Engineer: How does a binder cover a surface of small nonpolar side chains and exposed loop backbone while also accommodating the charged residues around it? That is the problem at this site on an endoribonuclease L-PSP family protein from Burkholderiales.

The target sequence is: MPAGHYAPAIIHDQLVYMSGTLPLGLSTHAPTPDSSFEAQLRQLLANCDAVLHAAGSATHKVISFTLYLTELGDWDAADQLLADFFGEHRPSRSVICVPRIRKGYAVQATLIAAL

The starting minibinder, 87 residues long, is: QEELPLEVREELEELVREAEALGTIISDFPNPPGAAGDIAIYLEREAGRLVIIIFIDDDDDGDPDFVPLANPSPEELREVREFLRRR

The two are predicted to dock like this:
């Protein structure tokens, strides 16, 4: 029995439902909770992109994207990096400030995408 | 884009052999096992996309997290192999 009762994403009825994704990496160059917000968000978005591709989807197929951050002052940096990430694509979007994110990270996301 | 670069293929093959020897469960999307220490390997040959998802369990509450690596370099694949050996 897996310790966690969830998958990185679920595919149902031609939609991808992605679990909450953190800016985790294995490299010594991966960001830590002490890294800048921008470094953490870039890693987070790279992780989202990787799961999308594993599911057979892509960033331009994202329907709904929710970003959680722990400092409202990071809002403008989030806006800019999300705009760069999605390019011409404009998903439904929410950016929400929360007290804390697991492991002390500054940012987390979830999304729904089409296949 | 037909196949992975040779050095990436060689490192991936070594990763798979080492994971199997260590008893690591290798799975496919969408239903990876999710247990800490397991990996999932997703290879789409025609698009040349390789994604490796590593499941870690570093918090005391027992919920594994996942670390996806898209189109990993040979160096990144070596890091995954090292991670598997250290657990």
């Amino acid at each position: 029995m897996p310790a966690g009762h969830y998958a990185p994403a679920i595919i149902h009825d031609q939609l991808v439902y992605m679990s909450g994704t953190l800016p985790l990496g294995l490299s010594t160059h991966a960001p830590t909770p002490d890294s800048s917000f921008e470094a953490q968000l870039r890693q987070l978005l790279a992780n989202c992109d990787a799961v999308l591709h594993a599911a057979g989807s892509a960033t331009h197929k994202v329907i709904s994207f929710t970003l959680y951050l722990t400092e409202l002052g990071d809002w403008d940096a989030a806006d800019q990096l999300l705009a760069d990430f999605f390019g011409e694509h404009r998903p439904s979007r929410s950016v929400i400030c929360v007290p804390r994110i697991r492991k002390g990270y500054a940012v987390q996301a979830t999304l729904i995408a089409a296949l | 884009q037909e196949e992975l670069p040779l050095e990436v293929r060689e490192e991936l093959e070594e990763l798979v052999r080492e994971a199997e020897a260590l008893g690591t469960i290798i799975s496919d999307f969408p239903n990876p096992p999710g247990a800490a220490g397991d990996i999932a390997i997703y290879l789409e040959r025609e698009a040349g996309r390789l994604v490796i998802i590593i499941f870690i369990d570093d918090d005391d509450d027992g919920d594994p997290d996942f670390v996806p690596l898209a189109n990993p370099s040979p160096e990144e694949l070596r890091e995954v192999r090292e991670f598997l050996r250290r657990r």

Analyst: All the structures and binding effects we discuss are computed predictions, not measurements. Each design is compared with the reference, meaning the best design so far. Residues belong to the binder unless I assign them to the target.

Engineer: What do Gly34Met, Val67His and Pro68Thr do to the starting design?

Analyst: They are predicted to be harmless, with no gain, so the reference stays. In strand 4, Thr68 gives up proline's contacts with target Ala50 and Val51 but forms backbone hydrogen bonds with target Leu24 and Leu26. His67 trades target Gly25 for Leu26, and loop residue Met34 reaches target Pro8 as Phe55 leaves it. The gains and losses may cancel.

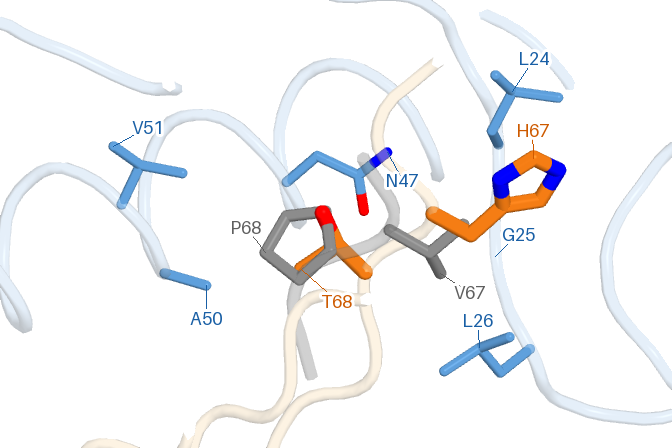
Pro68Thr and Val67His near target Leu24, Leu26 and Asn47, with old side chains gray, new ones orange and target residues blue. These views use one predicted model apiece and draw its polar contacts as dashes; the description keeps to bonds found in a majority of the models.

Engineer: What about Phe29Tyr, Ile53Met and Pro68His?

Analyst: The modelled interface deteriorates sharply, and the binder has no reliable placement. In the reference, loop residue Phe29 covers target Ala9, Ala54 and Ala55, Ile53 in strand 3 meets target Pro8, and Pro68 rests against the target helix. Added polarity or altered shape may spoil these largely nonpolar fits, but no single swap can be blamed.

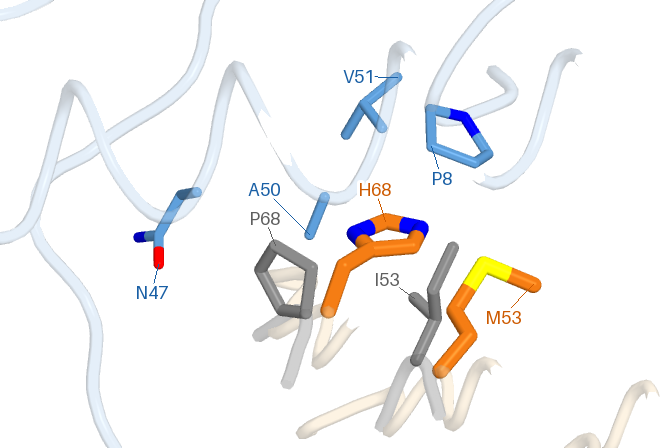
Pro68His and Ile53Met with target Pro8, Asn47, Ala50 and Val51.

Engineer: And Val8Ala, Leu22Gln and Ile54Val?

Analyst: The modelled interface is essentially unchanged, and the reference stands. Positions 8 and 22 in helix 1 have no lasting contact with the target. In strand 3, valine still reaches target Leu26 despite having one carbon fewer.

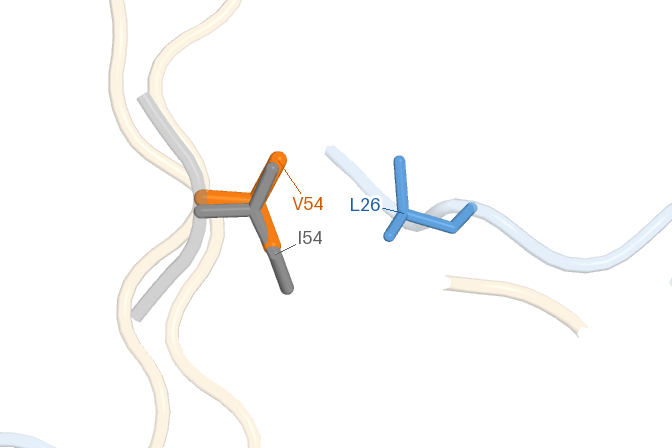
Ile54Val beside target Leu26.

Engineer: How do Gly34Asp, Asp63Glu and Glu79Ala fare?

Analyst: They are predicted to be helpful, and this design becomes the reference. Loop residue Asp63 only grazes target Arg102, whereas Glu63 makes a backbone hydrogen bond with it. Phe55 adds target Tyr6, and Phe66 adds target Ser19 and Gly20. Asp34 makes no steady contact, and Ala79 in helix 2 loses target Ser27. Better seating of the loop and nearby rings may explain the gain.

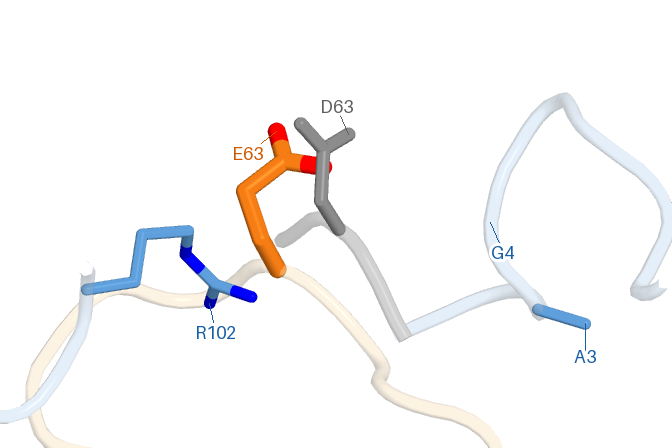
Asp63Glu with target Ala3, Gly4 and Arg102.

Engineer: What follows from Phe29Val, Phe55Met and Val67Leu?

Analyst: The set is predicted to be very harmful, leaving no dependable bound arrangement. In the reference, Phe55 in strand 3 lies against target Tyr6 and Pro8, and Val67 against target Leu24 and Gly25. Valine may be too short to span the target alanines that Phe29 covers, though the three effects cannot be separated.

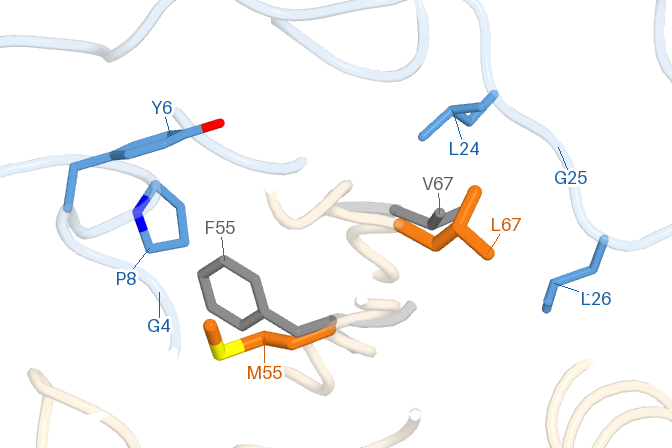
Val67Leu and Phe55Met with target Tyr6, Pro8, Leu24 and Gly25.

Engineer: Suppose Phe55Met comes with Ala36Pro and Ala47Asp.

Analyst: The modelled interface deteriorates, so the swaps are dropped. Met55 loses the ring's contacts with target Tyr6 and Pro8, and Phe66 withdraws from target Ser19 and Gly20. The two loop swaps add nothing, as position 36 still only brushes target Ala3 and position 47 stays unengaged. Lost packing is a plausible cause in this combination.

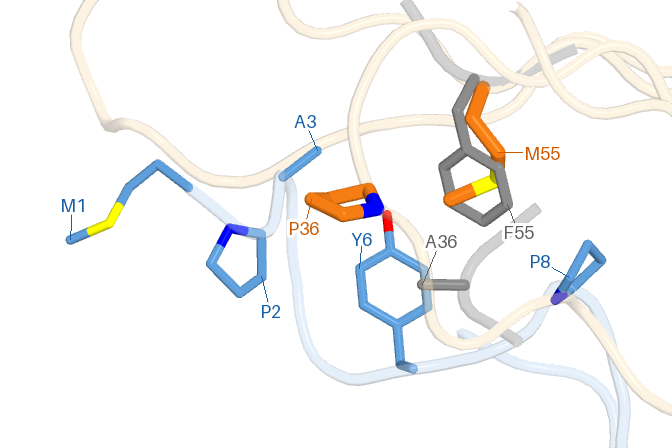
Phe55Met and Ala36Pro near target Ala3, Tyr6 and Pro8.

Engineer: What of Tyr42Leu, Asp58Glu and Glu63Asn?

Analyst: These are predicted to be harmless but no better, and are not kept. Position 42 in strand 2 moves from target Ala54 to Pro8. Loop position 58 loses its salt bridge to target Lys103, while Asn63 preserves the backbone hydrogen bond with target Arg102, a bond that needs no negative charge.

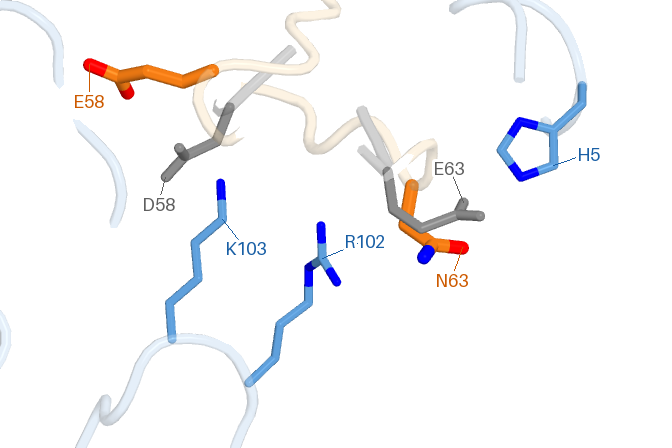
Glu63Asn and Asp58Glu with target His5, Arg102 and Lys103.

Engineer: How about Glu44Ser, Glu46Arg and Pro64Ala?

Analyst: The modelled interface improves, giving a new reference. In strand 2, Glu44 hardly reaches target His53, but the small Ser44 sits against target Ala54 and hydrogen-bonds to its backbone. Arg46 makes new contacts with target Ala55 and Gly56. Loop residue Ala64 keeps the backbone bond to target Tyr6 while losing proline's packing on target Ala3 and Gly4, and Glu63 loses its backbone bond. Engaging the end of the target helix seems to outweigh those losses.

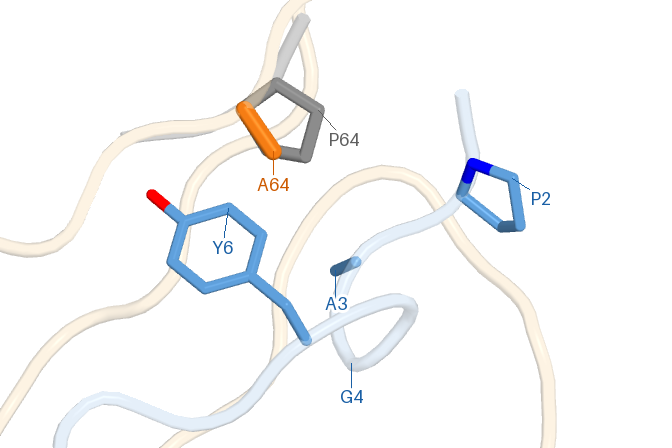
Pro64Ala beside target Ala3, Gly4 and Tyr6.

Engineer: What happens with Tyr42Phe, Glu63Asp and Asp65Trp?

Analyst: They are predicted to be harmful. Asp65 in strand 4 forms salt bridges with both target Arg102 and Lys103, whereas tryptophan offers only packing, on target Leu24 and Lys103. Phe42 retains target Pro8, and Asp63 gains a bridge to target Arg102, which apparently does not make up for the lost pair.

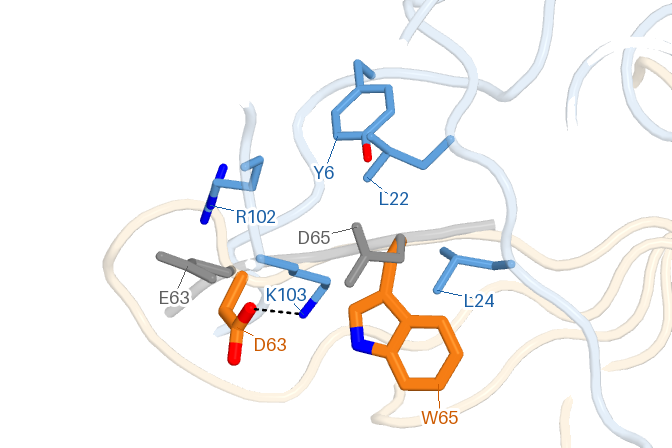
Asp65Trp and Glu63Asp with target Leu24, Arg102 and Lys103.

Engineer: And Phe29Met, Ala64Leu and Phe66Glu?

Analyst: Here the modelled interface deteriorates severely, with no trustworthy placement. In the reference, Phe66 in strand 4 nestles among target Tyr6, Pro8, Ser19, Gly20 and Thr21. Burying a carboxylate there would probably be costly, although the design also removes the Phe29 ring and enlarges position 64.

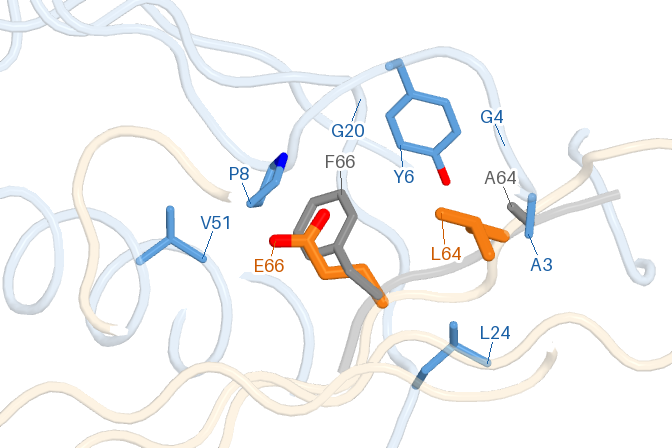
Phe66Glu and Ala64Leu near target Tyr6, Pro8 and Gly20.

Engineer: What do Gly37Val, Tyr42Val and Glu63Arg give?

Analyst: This combination is predicted to be harmful. Loop residue Gly37 shares a backbone hydrogen bond with target Ala3, which valine loses, perhaps because the loop needs glycine's flexibility. Val42 falls away from target Pro8. Arg63 makes a backbone bond with target Arg102 but brings two positive charges together.

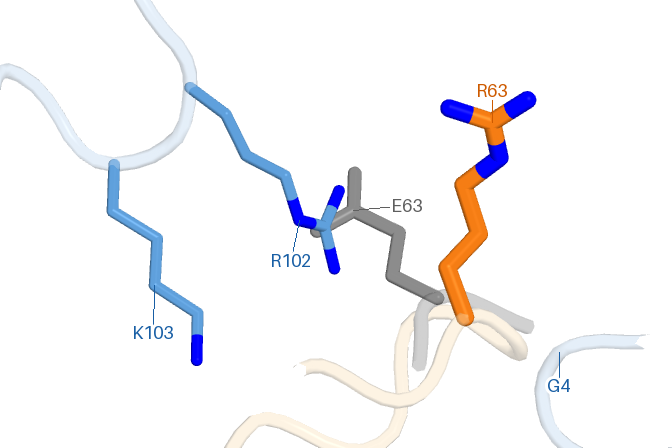
Glu63Arg with target Gly4, Arg102 and Lys103.

Engineer: How does a design with Glu63Lys, Ala64Ile and Phe83Leu compare?

Analyst: Its modelled interface deteriorates. Lys63 also puts positive charge beside target Arg102, so repulsion may contribute. Ile64 adds packing on target Ala3 and Gly4, and Leu83 in helix 2 retains target Leu26, but Ile54, Asp57 and Pro68 each lose a contact.

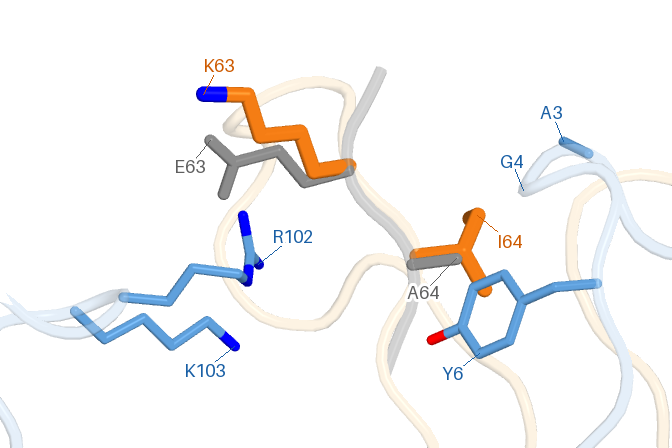
Ala64Ile and Glu63Lys with target Ala3, Gly4, Tyr6 and Arg102.

Engineer: What about Phe29Arg, Asp57Met and Gly62Phe?

Analyst: These loop swaps are predicted to be strongly harmful, and no credible complex emerges. In the reference, Asp57 touches target Ala3 and Gly62 has no steady partner. Arginine seems poorly suited to the target alanines under Phe29, though the other swaps could also distort their loop.

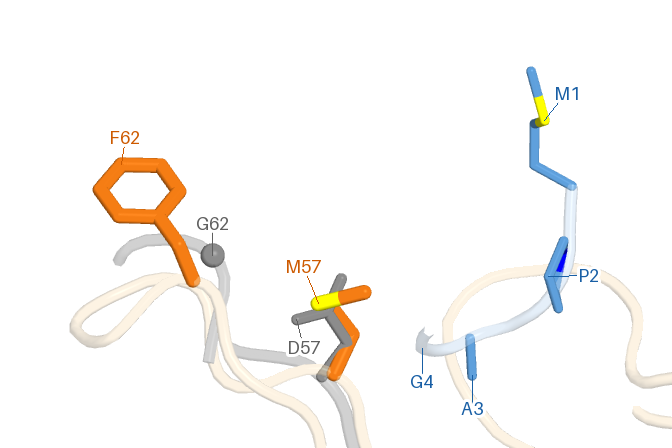
Asp57Met and Gly62Phe near target Met1, Pro2, Ala3 and Gly4.

Engineer: And Gly37Leu, Ala40Ser and Val67Tyr?

Analyst: The modelled interface deteriorates, and the reference holds. Like valine, leucine at 37 forfeits the backbone bond to target Ala3, which strengthens the case for glycine. Ser40 in strand 2 makes no steady contact. Tyr67 adds target Leu26, but its neighbours Phe66 and Pro68 lose target Gly20 and Ala50, respectively.

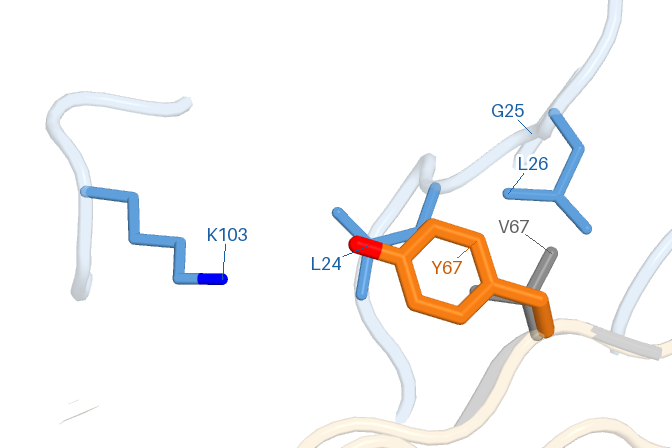
Val67Tyr beside target Leu24, Gly25 and Leu26.

Engineer: What comes of Thr24Val, Phe55Met and Ala70Glu?

Analyst: Together they are predicted to be helpful, and all three enter the reference. In strand 4, Glu70 keeps target Ala50 and adds packing and a hydrogen bond with target His53, despite the nearby negative charge of target Asp49. Loop residue Val24 has no steady contact. Met55 loses target Gly4 and Ala7 but holds target Ala3, Tyr6 and Pro8, so its fit appears to depend on the accompanying swaps. Glu70 may drive the gain, though no design isolates it.

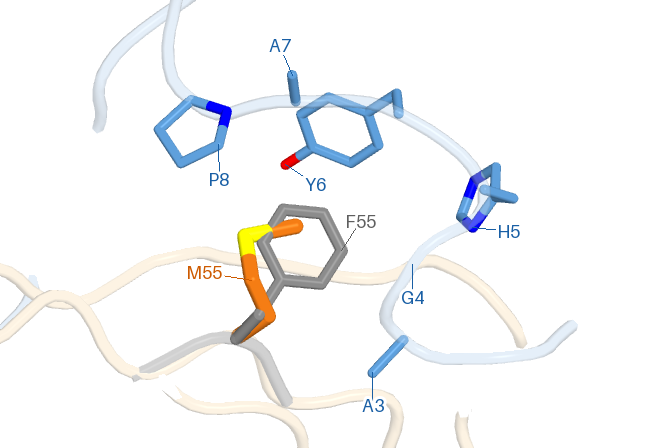
Phe55Met with target Ala3, Tyr6 and Pro8.

Engineer: How do Phe29Tyr, Gly62Asp and Glu63Ile fare?

Analyst: They are predicted to be harmful. Tyr29 exchanges packing on target Ala9 for a hydrogen bond to its backbone, which may not repay stripping water from the hydroxyl. Ile63 still touches target Arg102 but loses glutamate's hydrogen bond to target His5. Position 62 only skims target Met1 either way.

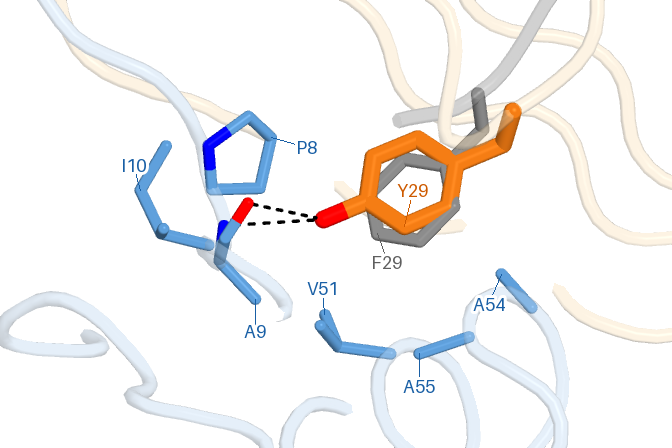
Phe29Tyr among target Pro8, Ala9, Ala54 and Ala55.

Engineer: What about Ser44Asp, Ile53Phe and Glu63Arg?

Analyst: The modelled interface deteriorates drastically, and the binder cannot be placed with confidence. Judging from the old contacts, aspartate may disrupt serine's bond to the backbone of target Ala54, phenylalanine may crowd target Pro8, and arginine may repel target Arg102.

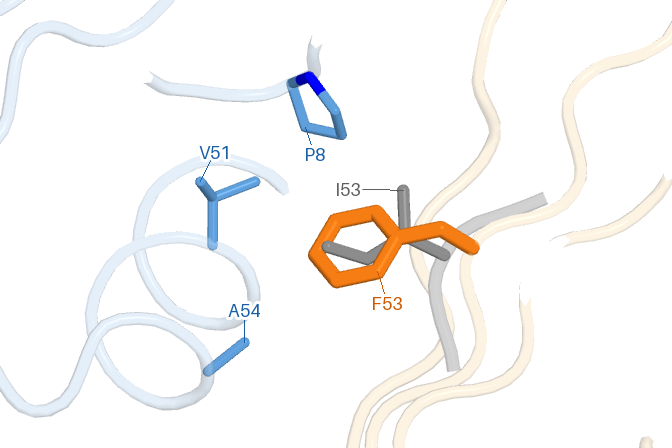
Ile53Phe with target Pro8, Val51 and Ala54.

Engineer: Which design is best overall?

Analyst: It is the reference carrying Thr24Val, Gly34Asp, Glu44Ser, Glu46Arg, Phe55Met, Asp63Glu, Pro64Ala, Ala70Glu and Glu79Ala. Its interface is confidently modelled and predicted to be far better than the starting one.

Its sequence is: QEELPLEVREELEELVREAEALGVIISDFPNPPDAAGDIAIYLSRRAGRLVIIIMIDDDDDGEADFVPLENPSPEELRAVREFLRRR

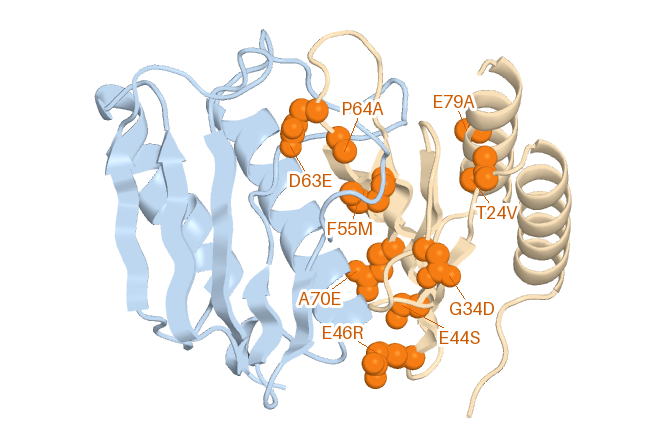
The whole final complex, with the target pale blue, the binder pale orange and side chains that differ from the start as orange spheres.

Engineer: So what does this target want from a binder?

Analyst: The predictions favor a nonpolar core around target Pro8, made of Phe29, Ile53, Phe66 and methionine or phenylalanine at 55, with Val67 and Pro68 packing alongside. They favor backbone hydrogen bonds from Gly37 and position 64 to target Ala3 and Tyr6. Along the target helix, the favored set is a small hydrogen-bonding Ser44, a long Arg46, and Glu70 reaching target His53. Near target Arg102 and Lys103, it is acidic Asp65 and Glu63, though neutral asparagine at 63 is tolerated in one design.

Because the swaps come in groups, the warnings are inferences. Every design replacing Phe29, Gly37 or Ile53 is predicted to fare worse. The predictions also argue against charge at 66, positive charge at 63, and trading the salt bridges of Asp65 for bulk.